# Interface substitutions in a minibinder against UPF0251 protein GX581_04255

Target, UPF0251 protein GX581_04255 from Clostridia: MSRPRKFRKVCQMPDNSRFGPLDAPEGINDYVNMTVDEYETIRLIDLEGFNQEECAQQMNVARTTVQGIYVNARRKLAESLVEGKGLLIDGGEYTLCEEADDVCGPGCRRRRRGQGGNHRRGR

Starting minibinder, 94 residues: SRVLKQLVKYFLRHGDNPEAFATVVRQFAIYFSEKYGFEVDPSYLAEKMREKQKQGGTEDLEELRKIIEKYKDDEEKLAEELLKFFKRAKKKYQ

Backbone model:
Amino acid sequence: MSRPRKFRKVCQMPDNSRFGPLDAPEGINDYVNMTVDEYETIRLIDLEGFNQEECAQQMNVARTTVQGIYVNARRKLAESLVEGKGLLIDGGEYTLCEEADDVCGPGCRRRRRGQGGNHRRGR
Amino acid sequence: SRVLKQLVKYFLRHGDNPEAFATVVRQFAIYFSEKYGFEVDPSYLAEKMREKQKQGGTEDLEELRKIIEKYKDDEEKLAEELLKFFKRAKKKYQ
Repeated sequence: MSRPRKFRKVCQMPDNSRFGPLDAPEGINDYVNMTVDEYETIRLIDLEGFNQEECAQQMNVARTTVQGIYVNARRKLAESLVEGKGLLIDGGEYTLCEEADDVCGPGCRRRRRGQGGNHRRGR
Repeated sequence: SRVLKQLVKYFLRHGDNPEAFATVVRQFAIYFSEKYGFEVDPSYLAEKMREKQKQGGTEDLEELRKIIEKYKDDEEKLAEELLKFFKRAKKKYQ
């Protein structure tokens, strides 16, 4: 077999790379590292509502790969929140998706801004 | 290009952080490798540039910012000059 699809497809770089408790009394002194592809599974599954199979298709990997990435991402997010650590989003084996529609998939097509404008749908 | 614009935006926002700088360098290297045939090990280049930044070296950051500012209105020229920069970086860190 060739050396295939080793890199996860990611829609875009995160806008922010550091998160943490605003009320940490001595500042943030420890960071959990979440990779960009781990962050992407949180975005697709937990924010955009994809199931794991849809996420795998979007990211061009096997479903079992998404399951592993997602479990790790959830653990890291929980560690950051529960233990009061910062979260650093950085690294990972991924490539950014070009704007070709057939390659990027529906997870990358959120062109509406906020909510106001696309509002053909009732309320 | 959608990818190039994203990488430039990310660098301008986060490039002072060494880990974020390494992240964007790796993605620049992948982008130029895929689109222009730039021969490089992206992870190796990113790590070397990160290490230099952590040691207080600002030369790479300043040069990248200068290129971006000078060519921000001409995406083709920006890509050309960024590629030249990463070719020089590859030589510097070999």

The site joined two stretches of the target, the loop from Cys11 to Arg18 and the region from Leu88 onward. Met13, Tyr94 and Leu96 offered hydrophobic surface among polar and charged residues. The binder, initially the current lead, laid helix 1 against the loop and the target's Leu96, while helix 2 followed target residues Asp90 to Tyr94. All structures and binding outcomes here were predicted by computer rather than measured.

## L7F

The predicted effect of L7F was strongly negative. Leu7, in binder helix 1, had rested against the target's Met13 and Leu96, and with phenylalanine no reliable complex emerged. This hydrophobic patch probably accommodated a branched side chain better than a rigid ring.

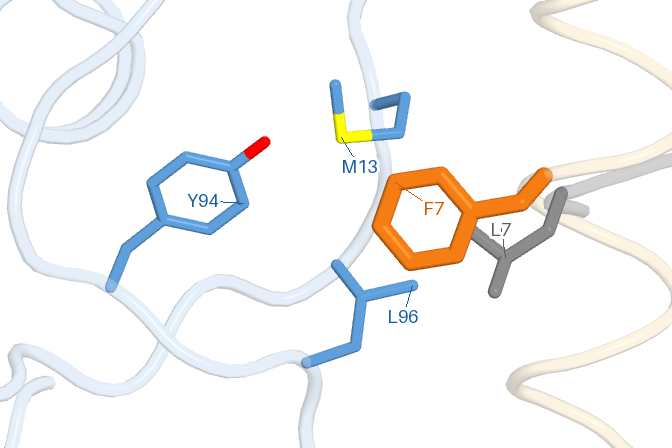
L7F, with the old side chain in gray, the new one in orange, and target residues Met13, Tyr94 and Leu96 in blue. In every panel, a dashed line is a polar contact in that particular model; the text goes by what most predictions agree on, which may be fewer bonds.

## Q27W

Q27W lowered predicted affinity. Gln27 of binder helix 2 had lain against the target's Tyr94 and hydrogen-bonded to its backbone. The new design's placement was uncertain, but an indole plausibly could not replace the slim amide.

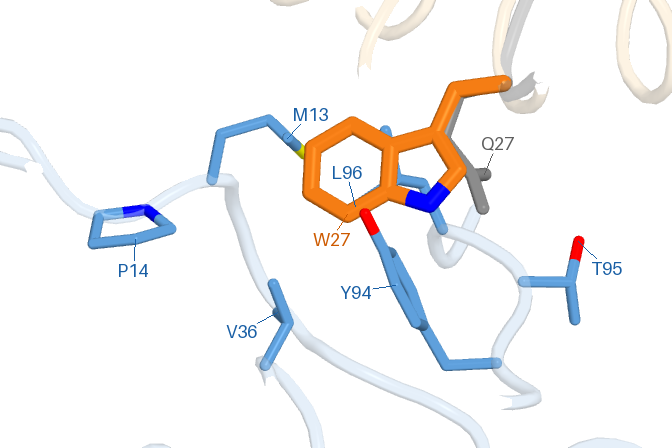
Q27W, overlaid on the earlier pose, near target residues Met13, Tyr94 and Leu96.

## L7F, T23N, I30N and Y31K

Together, L7F, T23N, I30N and Y31K were computed to be highly unfavorable. The binder's Thr23 had hydrogen-bonded to the target's Asp90 and Gly91 backbone, whereas its Ile30 and Tyr31 made only marginal contact. No dependable arrangement was found, and L7F alone could have accounted for the loss.

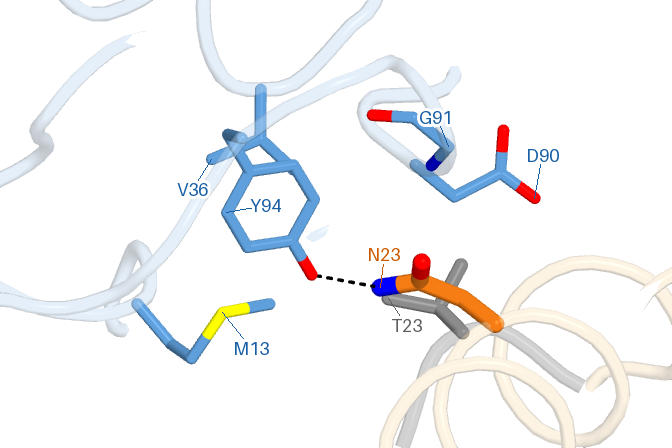
T23N beside target residues Asp90, Gly91 and Tyr94.

## E34N

E34N left predicted affinity essentially unchanged and was not kept. Both side chains at this helix 2 position merely grazed the target's Thr95, suggesting that the charge mattered little there.

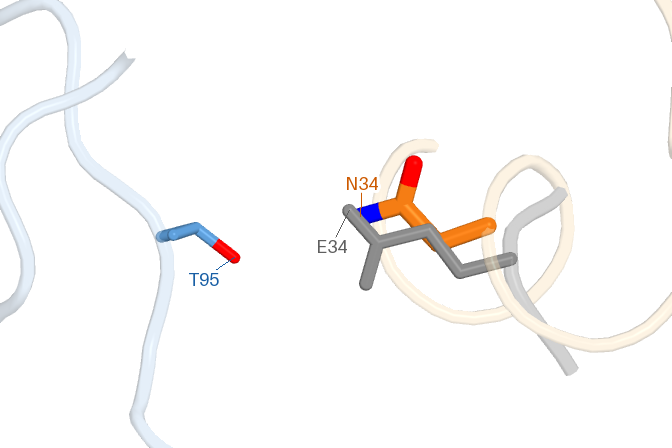
E34N beside the target's Thr95.

## Q27F

With Q27F, the modelled interaction became much weaker. The binder could not be placed reliably, and phenylalanine had no side-chain group to bond with the target's Tyr94 backbone. Both aromatic replacements thus pointed to a preference for a slender, polar residue.

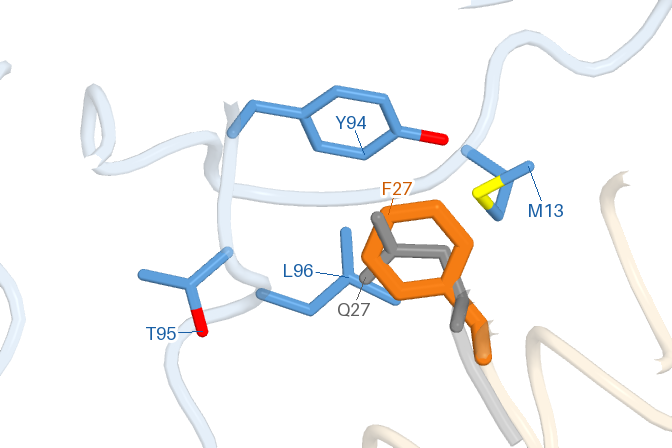
Q27F with target residues Met13, Tyr94, Thr95 and Leu96.

## V3R, K9F, Y10E and Y31F

Predicted affinity was far lower with V3R, K9F, Y10E and Y31F. Charges replaced the binder's Val3, which had covered target residues Leu96 and Glu98, and its Tyr10, which had met the target's Met13. The lysine that paired with the target's Asp15 also disappeared. Any of these changes might have contributed, and the resulting geometry was uncertain.

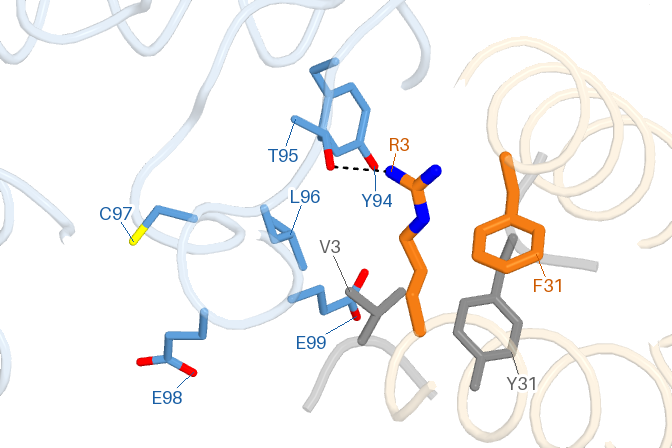
V3R and Y31F along the target segment from Tyr94 to Glu99.

## L7R

L7R had a large negative predicted effect. No trustworthy complex resulted, but burying a charge against the target's Met13 and Leu96 was likely to be costly. Taken with L7F, this suggested that both shape and hydrophobicity mattered at binder position 7.

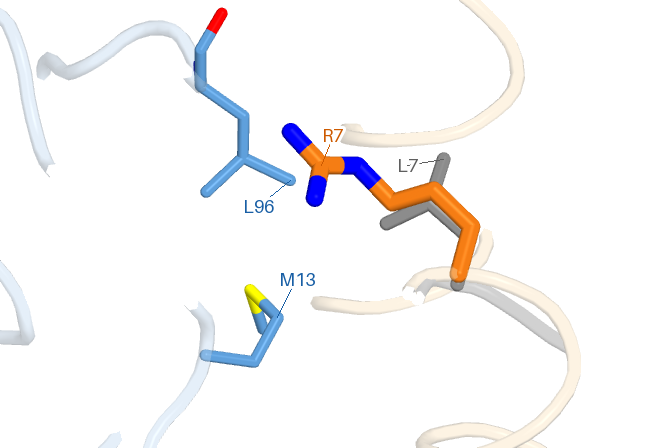
L7R, overlaid on the earlier pose, with target residues Met13 and Leu96.

## V3K, Q6S, A20N and T23S

The design carrying V3K, Q6S, A20N and T23S was computed to be very unfavorable. The binder's Gln6 had reached the target backbone at Cys11 and Met13, a span perhaps too long for serine, while lysine brought charge toward the target's Leu96. Without a settled binding mode, these effects could not be separated from the helix 2 substitutions near the target's Asp90.

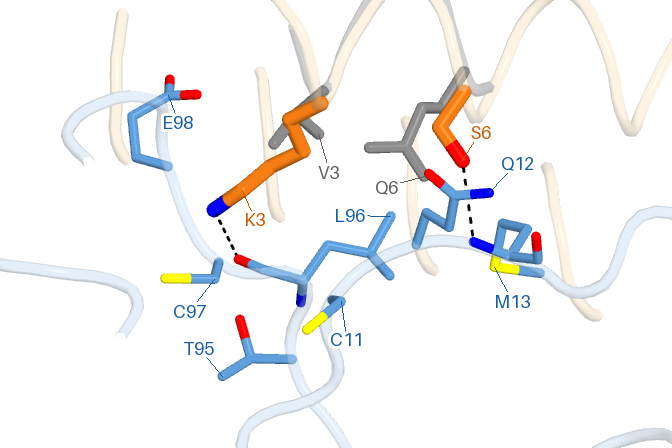
V3K and Q6S among target residues Cys11, Met13, Leu96 and Glu98.

## Q6A, Y10N, E19R and I30L

Q6A, Y10N, E19R and I30L greatly weakened the modelled interaction. Replacing the binder's Glu19 might have eased repulsion from the target's Asp90, but helix 1 gave up its Gln6 amide and Tyr10 ring. Those losses may have dominated, although the new contacts were unresolved.

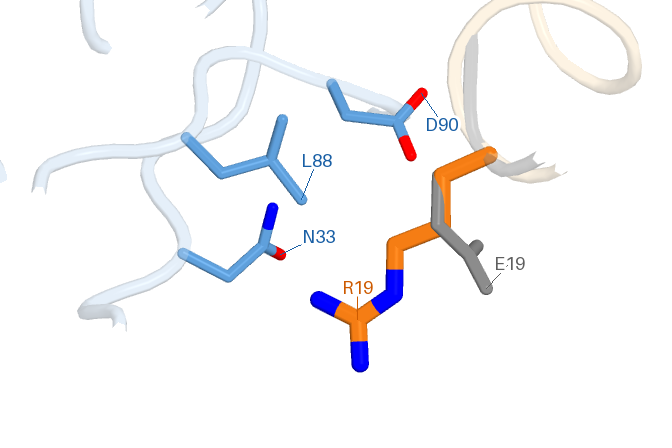
E19R, overlaid on the earlier pose, near target residues Asn33, Leu88 and Asp90.

## Y10A

Y10A alone sharply lowered predicted affinity. Alanine removed the helix 1 ring that had leaned on the target's Met13, and no convincing complex remained. That packing appeared to be a major support of the interface.

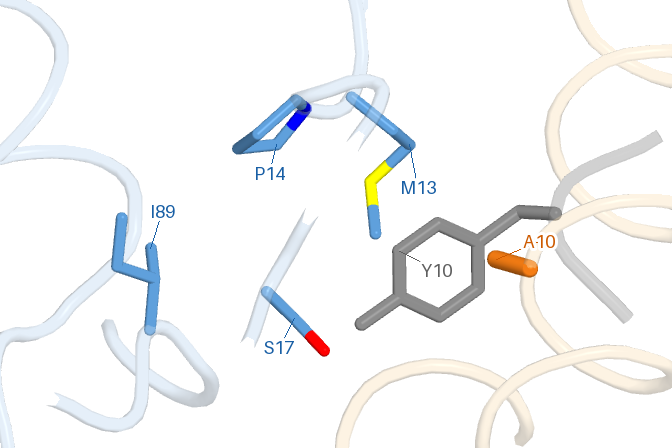
Y10A with target residues Met13, Pro14, Ser17 and Ile89.

## R2V, K9G, E19Q and Y31R

For R2V, K9G, E19Q and Y31R, the predicted effect was strongly negative. The binder's Arg2 had hydrogen-bonded to the target backbone at Cys11 and Cys97, linking both halves of the site. A valine side chain could not do this, and glycine could not pair with the target's Asp15. Both explanations stayed tentative, since the binder found no clear position.

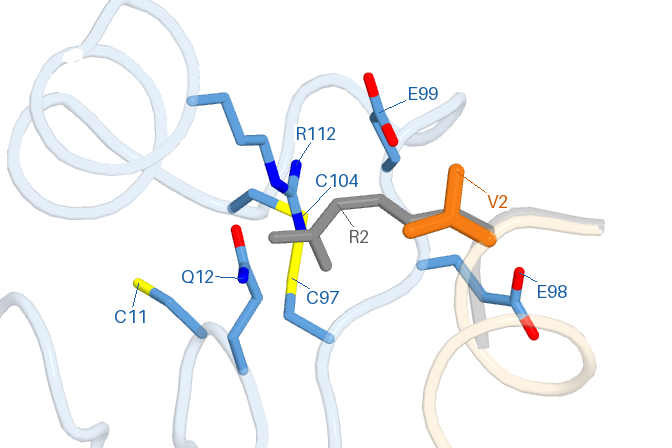
R2V near target residues Cys11, Cys97 and Glu98.

## Q6G, H14Y, E19H and R26K

The modelled interaction grew far weaker with Q6G, H14Y, E19H and R26K. The binder's His14 had hydrogen-bonded to the target's Ser17 and Asp15 backbone, and its Arg26 to the target's Gly92 backbone. Changing these along with binder Gln6 probably disrupted the polar network, though no reliable structure confirmed it.

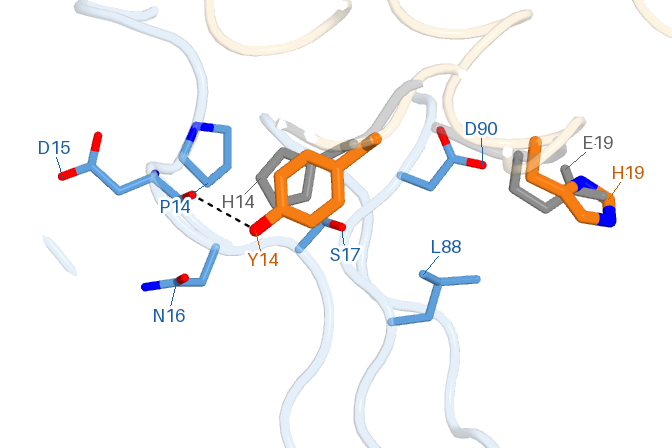
H14Y and E19H with target residues Asp15, Ser17, Leu88 and Asp90.

## Q6W

Q6W was computed to be highly unfavorable. Glutamine had fitted against the target's Gln12 while bonding to the backbone on either side. Tryptophan was perhaps too bulky for so close an approach, and its contacts could not be assigned.

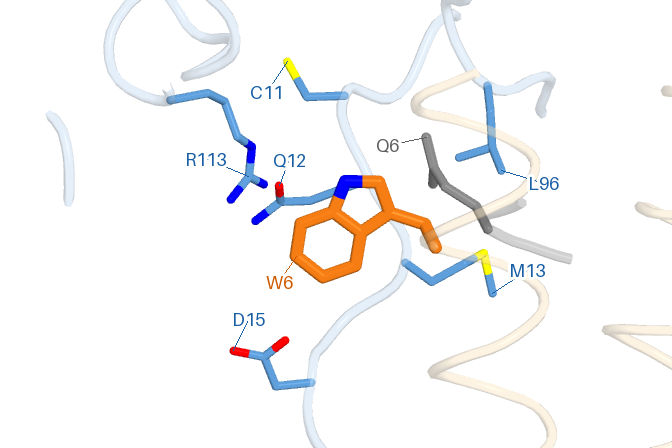
Q6W beside target residues Cys11, Gln12 and Met13.

## V3K, A20N, T23S and S43R

Combining V3K, A20N, T23S and S43R gave much lower predicted affinity. The complex was poorly defined, and Ser43 in binder helix 3 had made no stable target contact. The other three substitutions had now fared badly with and without Q6S, which implicated that trio without singling out a member.

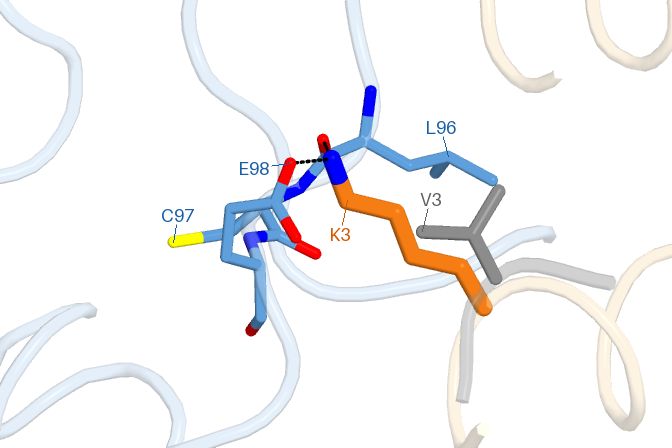
V3K beside target residues Leu96, Cys97 and Glu98.

## N17D

The predicted effect of N17D was positive, and this design became the current lead. Asn17, in the binder loop between helices 1 and 2, had only brushed the target's Arg18, whereas the similarly sized aspartate formed a salt bridge with it. This apparently outweighed two losses: the salt bridge from binder Lys9 to target Asp15, and the hydrogen bond from binder Gln27 to the target's Tyr94 backbone.

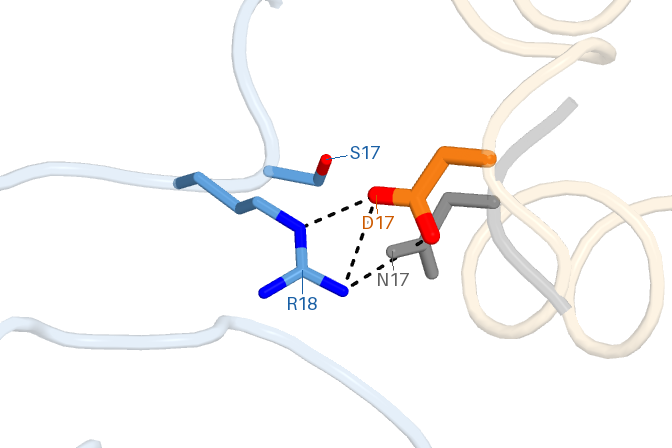
N17D with target residues Ser17 and Arg18.

## Q6H, Y10I, H14R and R26H

Added to the current lead, Q6H, Y10I, H14R and R26H weakened the modelled interaction and were not retained. The binder's His6 kept the bond to the target's Met13 backbone but not to Cys11, and its Arg14 bonded to the target's Asn16 instead of Asp15. Binder Ile10 only skimmed the target's Met13, while binder Leu7 lost its packing there and His26 had no steady partner.

Salt bridges from binder Arg2 and Lys9 to target Asp101 and Asp15, respectively, and packing of binder Thr23 on target Met13 evidently did not compensate. The result agreed with Y10A in suggesting a role for the ring.

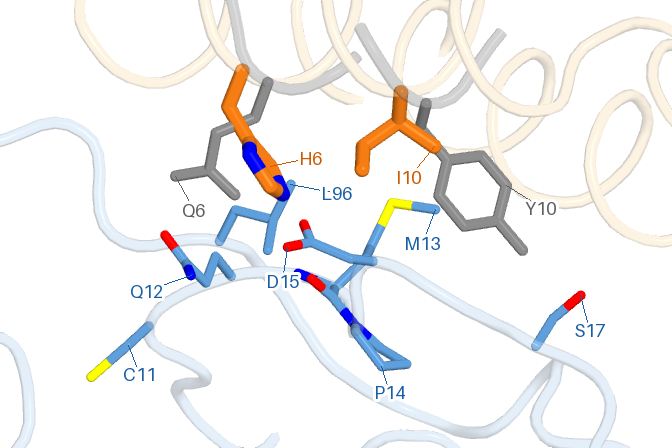
Q6H and Y10I near target residues Cys11, Gln12, Met13 and Pro14.

## Q6D, A20L, T58V and K66E

With Q6D, A20L, T58V and K66E, predicted affinity was far higher, and this design became the current lead. Leu20 in binder helix 2 packed against the target's Ser17 and Asp90, where alanine had scarcely reached Ser17. The binder's Asp6 lay against the target's Gln12 and Met13, keeping the backbone bond to Met13 but not to Cys11. Neither helix 4 position, 58 or 66, made stable target contact.

Elsewhere, binder Tyr10 gained packing on target Pro14, and binder Arg2 on target Glu98, while binder Lys9 recovered its salt bridge. The binder's Glu19 no longer sat close to the like-charged target Asp90 or against Leu88, and its Leu7 lost packing on target Met13. Better filling of space and reduced repulsion were plausible causes, but no substitution was tested alone.

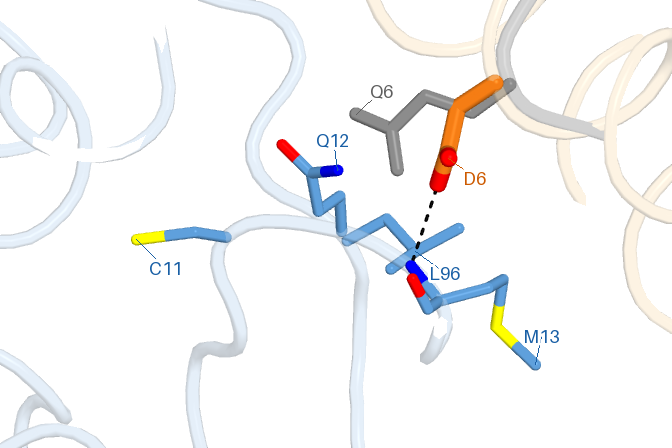
Q6D with target residues Cys11, Gln12, Met13 and Leu96.

## The design with Q6D, N17D, A20L, T58V and K66E

The best design overall carried these five substitutions, with a confidently modelled interface and far higher predicted affinity than the start.

Final sequence: SRVLKDLVKYFLRHGDDPELFATVVRQFAIYFSEKYGFEVDPSYLAEKMREKQKQGGVEDLEELREIIEKYKDDEEKLAEELLKFFKRAKKKYQ

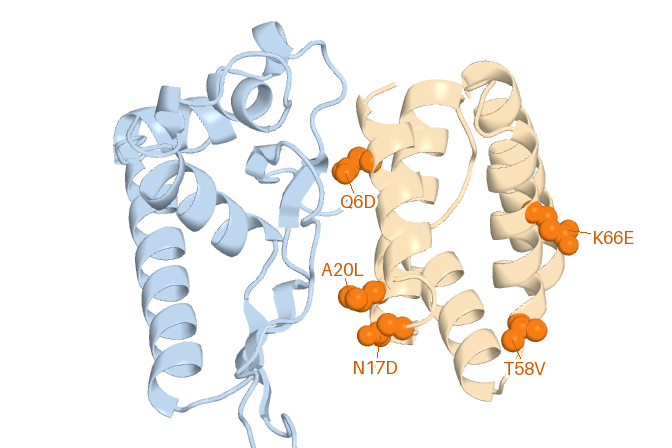
The whole final complex, with the target in pale blue, the binder in pale orange and the substituted side chains as orange spheres.

The predictions favored a hydrophobic center on binder helix 1, with Val3 and Leu7 against the target's Leu96 and the Tyr10 ring against the target's Met13 and Pro14. Single substitutions supported keeping binder Leu7, Tyr10 and Gln27, and placing aspartate at position 17 opposite the target's Arg18. Less direct evidence favored leucine at binder position 20, a compact hydrogen-bonding residue at 6, and retention of the binder's polar Arg2, Lys9, His14 and Thr23. The predictions disfavored phenylalanine or arginine at binder position 7, aromatic rings at 27, tryptophan at 6, loss of the ring at 10 and, tentatively, long basic side chains at 3.